# Mutating a minibinder against ribosome-binding factor A

The target is ribosome-binding factor A from Candidatus Falkowbacteria.

Target sequence: MASRIAQINEGLKHELANILNKELELRNILVTVSYVYCSDDLKYARVGVSVLPDRLAGTALRALRAKSGLIAKLLQKRTTIRHIPKITWDLDVTEREAGIIEQAIAEEEAEIECLKKD

Starting binder sequence: SKEEEDEKIEELKEEIKTDPVVKRLFLRIKRGFKESGLELDDEELLRASLPYFIRFIERLKNQ

Here is the predicted structure of the unmutated complex.
Amino acid sequence: MASRIAQINEGLKHELANILNKELELRNILVTVSYVYCSDDLKYARVGVSVLPDRLAGTALRALRAKSGLIAKLLQKRTTIRHIPKITWDLDVTEREAGIIEQAIAEEEAEIECLKKD
Amino acid sequence: SKEEEDEKIEELKEEIKTDPVVKRLFLRIKRGFKESGLELDDEELLRASLPYFIRFIERLKNQ
């Protein structure tokens, strides 16, 4: 049986997906809600999004932040939660973005190993 | 665990200031994202890469 927080997370994820699909008019950019994690006291929520194409992730994040007030108001109308948590928008990295990070790590580890031999 | 993540982010910011290896990794990641066309500020980049930093720093300490 899902916990109360897990049920709230899933409900917010569903409603955020609907709100973004209808209200976030970013042509040529697809924004998908990947996860929602509310704090135990329900005052904060982290919302992870993925963006296609990934090169426009910053543009999408800026638009989401600019519309956070509107999104919160629409969430209030669409949910039974008495108070909507304060949303922080995060980028959920894709496999390609994870590859960029892993390559940077590999390069740094190679640099470290080279310096030890000197 | 939002509070734990925020604490880890602040710890990572301090590591970047004090450990040139961690700073170099941050700059490599930032360059990689920029060259791929991602427009992330430093906070967004740290949050996206936090699990990778945690694992990297743990490996450094185990050497």

All structures here are computed, and every change in binding reflects how a structure prediction model rates the interface, not a measurement.

## 1. What do R24→N and L25→N do in the binder's second helix?

Predicted binding is far weaker, so the starting design remains the incumbent, the best so far. Its R24 forms a salt bridge with target E108, while L25 rests against target A104, I105 and E108. The mutant cannot be placed reliably, perhaps because asparagine supplies neither positive charge nor a nonpolar surface.

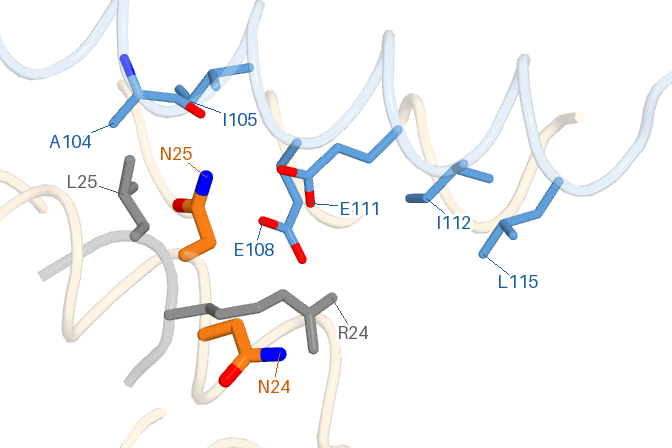
R24→N and L25→N near target A104, I105 and E108, with old side chains gray, new ones orange and target residues blue. These views use one predicted model apiece and draw its polar contacts as dashes; the text goes by what most predictions agree on, which may be fewer bonds.

## 2. How does the third helix take S49→F and F56→S?

Computed binding goes down, and the incumbent stays. Binder S49 originally touches target I101, and F56 lies against target E108 and E109. The mutant's position is uncertain; crowding at 49 or the missing ring at 56 could be responsible.

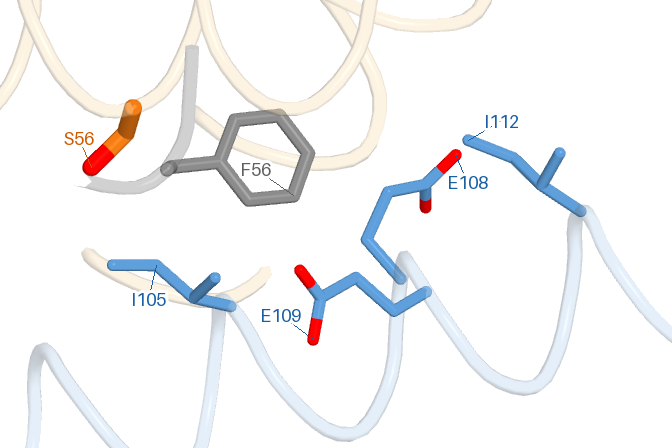
F56→S beside target I105, E108, E109 and I112.

## 3. Does S36→N in the second helix matter?

This mutant is predicted to bind more tightly and becomes the incumbent. Serine only grazes target R55 and I100, whereas the longer asparagine settles against I100. That may outweigh the contacts lost between binder E5 and target R46, and between binder L38 and target D54 and E97.

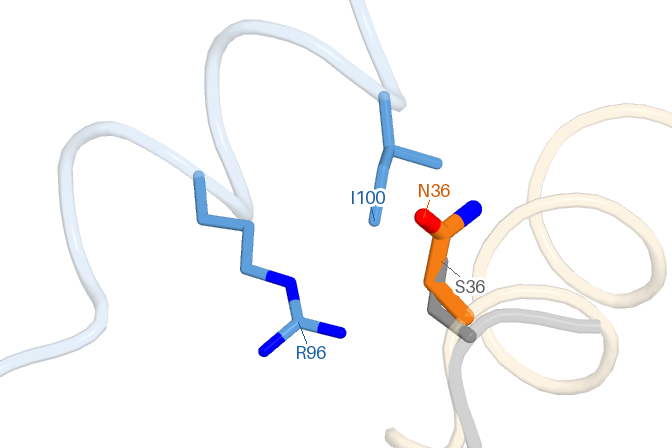
S36→N with target R96 and I100.

## 4. What happens with L25→Q and Y52→V?

Computed binding drops steeply, and neither mutation is kept. In the incumbent, Y52 reaches from the third helix to target A98, I101, E102 and I105. No dependable arrangement emerges for the mutant, but shrinking this residue while making L25 polar plausibly strips away nonpolar packing.

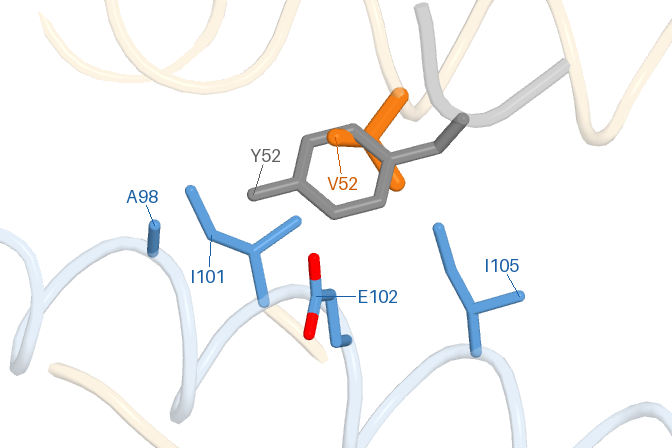
Y52→V among target A98, I101, E102 and I105.

## 5. How do R28→D and F33→K fare in the second helix?

The mutant is predicted to bind far more weakly and is set aside. Binder R28 forms salt bridges with target E107, E108 and E111, while F33 covers target E97, I100 and I101. Aspartate would face like charges and lysine would bring charge to the isoleucines, though without a reliable placement both explanations remain inferences.

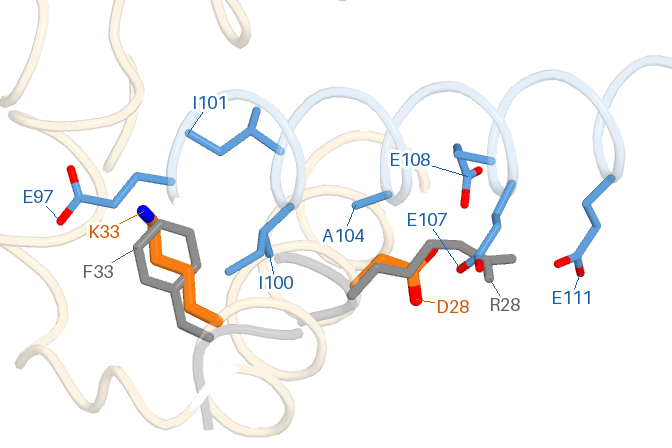
R28→D and F33→K overlaid on the incumbent's pose, near target I100, I101, E107, E108 and E111.

## 6. What follows from R24→K and L38→V?

Predicted binding is about the same, leaving the incumbent in place. K24 still touches target E108 but moves its salt bridge to E111. In the binder's loop, position 38 trades target R96 for D54 and R55. Contacts gained elsewhere, including a hydrogen bond from binder N36 to target R96, bring no net advantage.

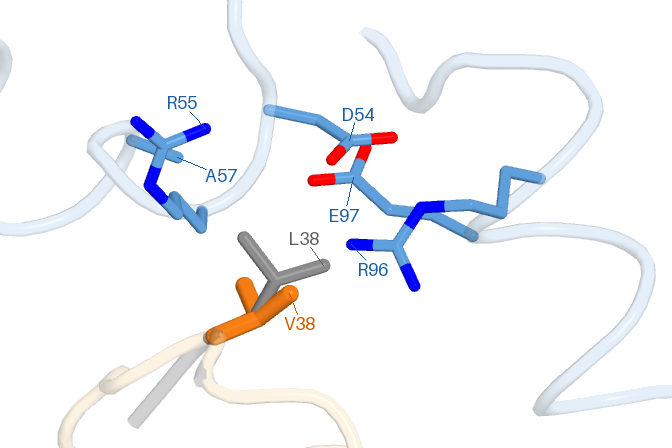
L38→V near target D54, R55 and R96, with the old binder overlaid on the new pose.

## 7. What does F33→H do alone?

Computed binding falls sharply, so F33 stays. Histidine still meets target I100 and I101 but no longer E97. The contact change is modest for so large an effect, suggesting that a smaller, more polar ring suits these isoleucines poorly.

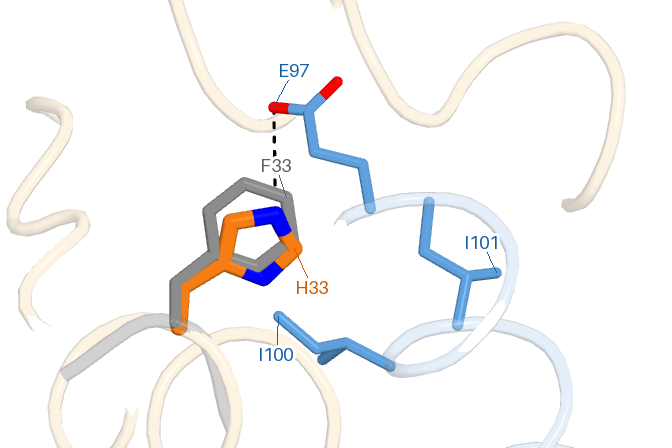
F33→H beside target E97, I100 and I101, with the old binder overlaid on the new pose.

## 8. What comes of pairing K2→P with L38→I?

Predicted binding is far stronger, and both mutations join N36 in the new incumbent. In the first helix, K2 has no consistent partner, whereas proline's compact ring nestles against target Y37, C38, S39 and Y44. Binder E3 also reaches target S39, though near the like-charged D41, and binder D6 pairs with target R46.

I38 exchanges target R96 for D54 and R55. Valine makes the same exchange in mutant 6 without a gain, which hints at a role for proline, but neither mutation is tested alone.

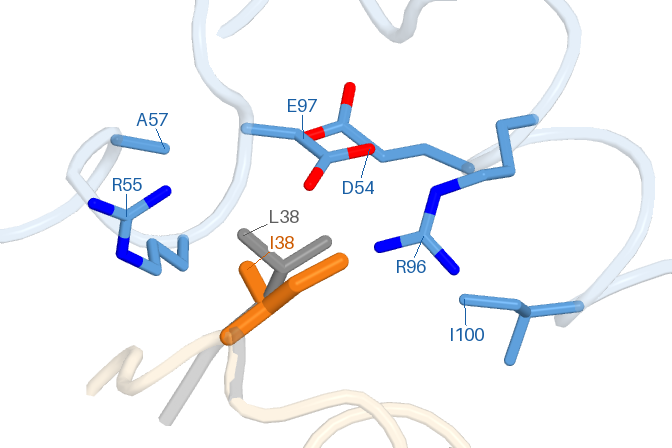
L38→I near target D54, R55, R96 and E97, with the old binder overlaid on the new pose.

## 9. Where do F33→L and N36→E lead?

They lead to weaker predicted binding and are dropped. L33 keeps only target I100, giving up E97 and I101. E36 still touches target I100 and replaces the hydrogen bond to R96 with a salt bridge. Given the histidine result, losing phenylalanine's broad face is the likelier cause.

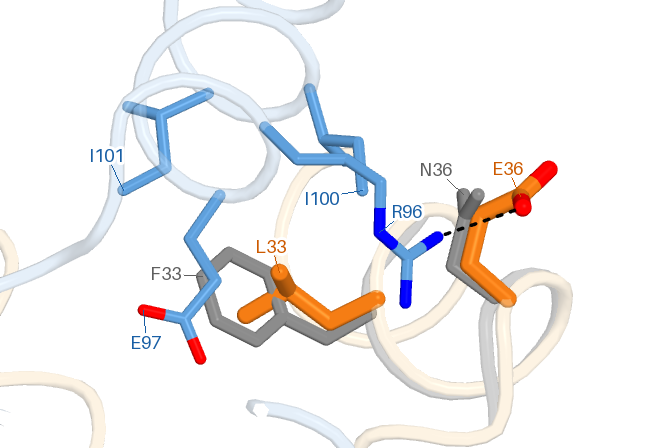
F33→L and N36→E with target R96, E97, I100 and I101.

## 10. How does the second helix respond to V21→Y and L25→V?

Computed binding holds level, and the incumbent stands. Y21 retains target I112 but loses E108, while V25 retains target I105 and E108 but loses A104. Unlike the asparagine and glutamine tried at 25, valine is nonpolar, which may explain the tolerance, although each comes with a second mutation.

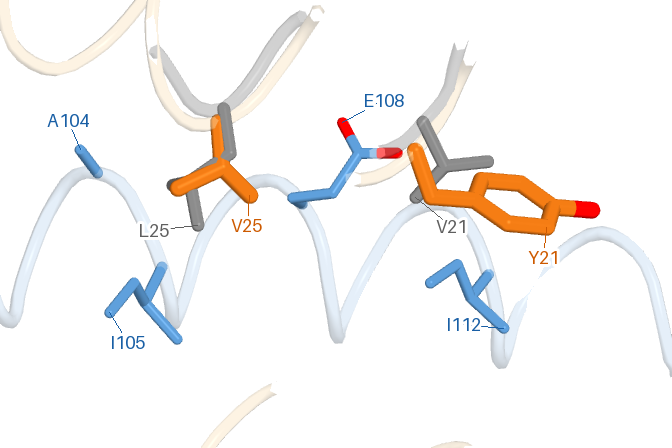
V21→Y and L25→V facing target A104, I105, E108 and I112.

## 11. What is the effect of R47→K with Y52→S?

Predicted binding is much weaker, so the pair is discarded. In the third helix, K47 leaves the like-charged target R46 and forms a salt bridge with D90, a seemingly favorable trade. S52, however, offers only a hydrogen bond to target E102 in place of tyrosine's broad packing, and that loss probably dominates.

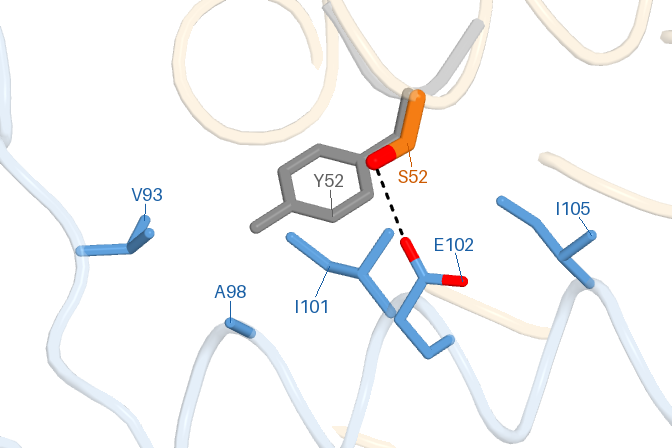
Y52→S near target A98, I101, E102 and I105.

## 12. And Y52→Q by itself?

Computed binding goes down, and the incumbent keeps Y52. Glutamine touches target I101 but gives up A98, E102 and I105, and binder A48 loses target L91. A flexible polar chain appears unable to fill this patch as a ring does.

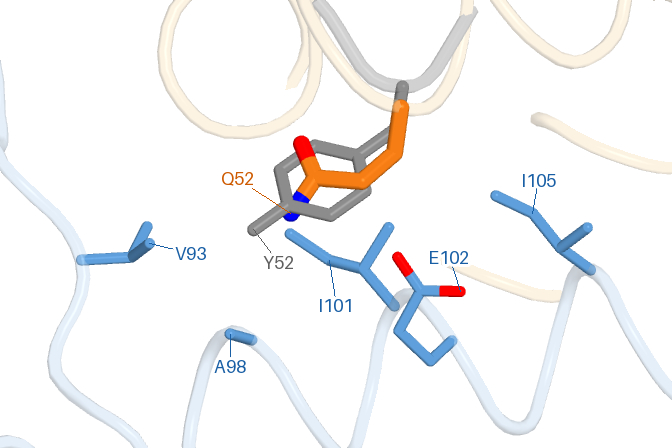
Y52→Q with target A98, I101, E102 and I105.

## 13. What does E5→F change in the first helix?

Predicted binding is stronger, making this mutant the incumbent. E5 forms a salt bridge with target R46 but sits near the negative D90. Phenylalanine still lies against R46 and removes that likely repulsion. New salt bridges from binder R47 to target D90 and binder E44 to target R62 may also help, although binder D6 loses its own with R46.

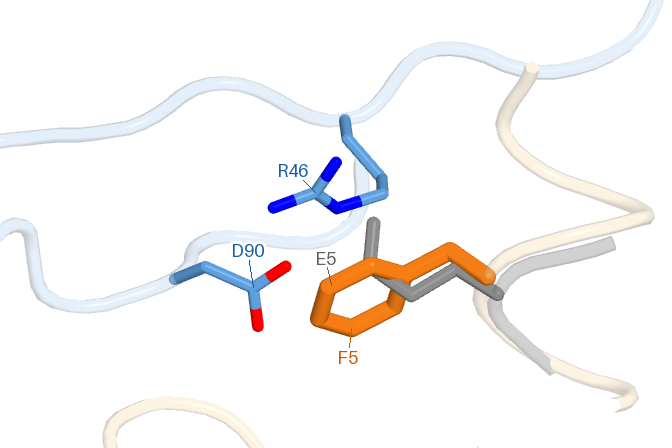
E5→F beside target R46 and D90.

## 14. Does R24→S make a difference?

Computed binding is essentially unchanged, and R24 is retained. Serine makes a hydrogen bond to target E108 in place of arginine's packing and salt bridge. The charge thus seems dispensable, pointing to L25→N as the likelier problem in mutant 1.

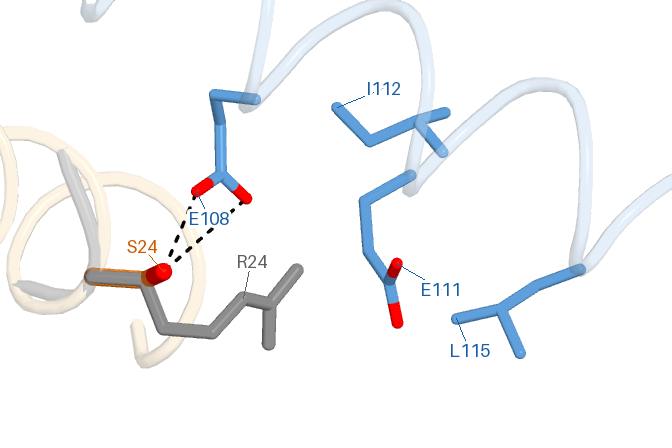
R24→S near target E108, E111 and I112.

## 15. How does F56→D turn out?

The mutant is predicted to bind about as tightly as the incumbent, which stays. Aspartate leaves target E108 and E109, touches I105 and approaches the like-charged E102. Binder L60 gains contacts with target E109 and I112, possibly compensating. This tolerance casts suspicion on S49→F in mutant 2.

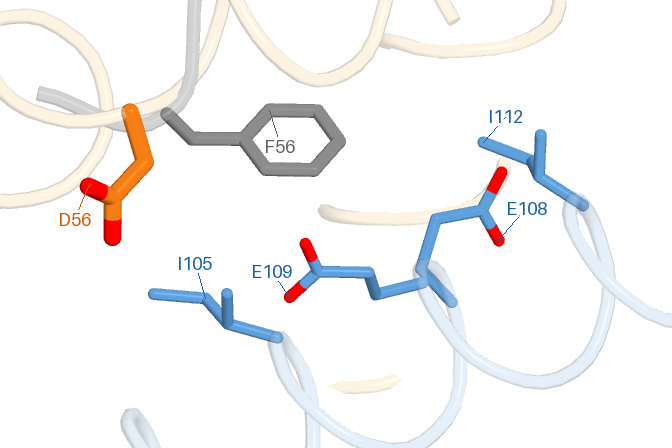
F56→D beside target I105, E108, E109 and I112.

## 16. What about F5→Y together with G32→A?

Predicted binding hardly moves, and neither is carried forward. Tyrosine lies against target R46 as phenylalanine does, suggesting that either ring serves. Position 32 in the second helix only brushes target I100, with or without the added methyl group.

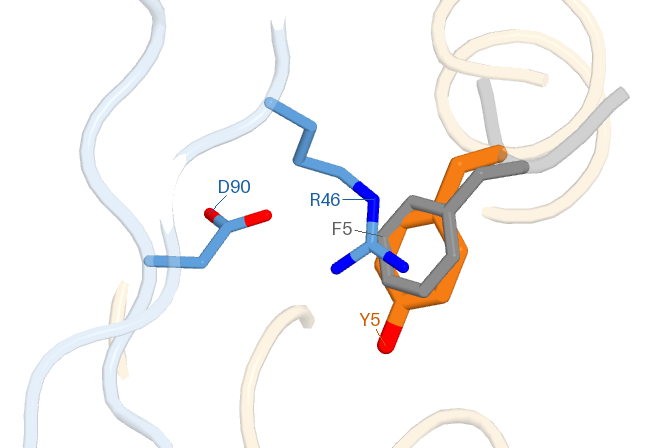
F5→Y with target R46 and D90.

## 17. How does the binder's loop take G37→E?

Computed binding stays about level, so G37 remains. Both residues make only glancing contact with target R55, and the added negative charge forms no salt bridge with it.

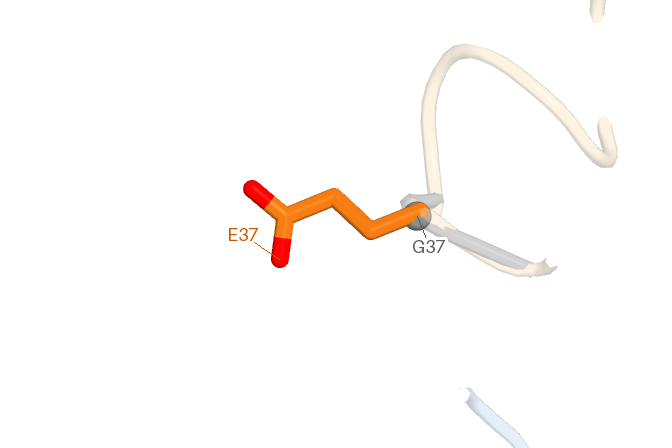
G37→E, with no target residue close enough to draw.

## 18. What results from Y52→F?

There is no clear change in predicted binding, and the incumbent holds. Phenylalanine keeps target A98, I101, E102 and I105 and adds V93, while binder E44 loses its salt bridge to target R62. Set beside serine and glutamine, this suggests that the ring matters and its hydroxyl is optional.

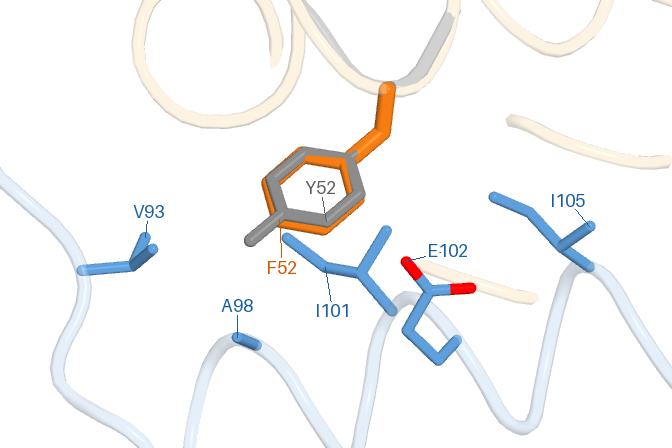
Y52→F among target V93, A98, I101, E102 and I105.

## What this target wants from a binder

The best design overall is mutant 13, which carries K2→P, E5→F, S36→N and L38→I. Its interface is modelled with confidence, and it is predicted to bind far more tightly than the start.

Final binder sequence: SPEEFDEKIEELKEEIKTDPVVKRLFLRIKRGFKENGIELDDEELLRASLPYFIRFIERLKNQ

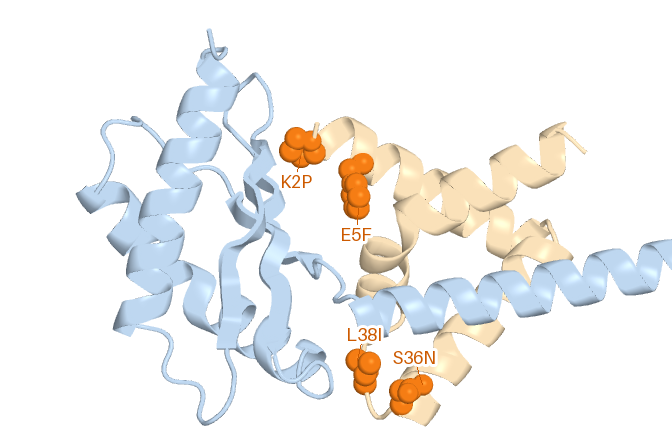
The final complex, with the target pale blue, the binder pale orange and side chains that differ from the start as orange spheres.

The predictions favor nonpolar cover for target I100, I101, A104 and I105: phenylalanine at binder position 33, tyrosine or phenylalanine at 52, and probably leucine or valine at 25. Binder R28 complements the neighboring target glutamates, though its contribution is never isolated. Elsewhere on the binder, they favor an aromatic ring at 5, asparagine over serine at 36, and proline at 2 together with isoleucine at 38.

Binder positions 21, 24, 32 and 37 appear more forgiving, and 56 accepts aspartate. The changes to avoid, by these predictions, are smaller or more polar replacements for F33 and nonaromatic residues at 52. Paired mutations also caution against a polar residue at 25, negative charge at 28 and bulk at 49.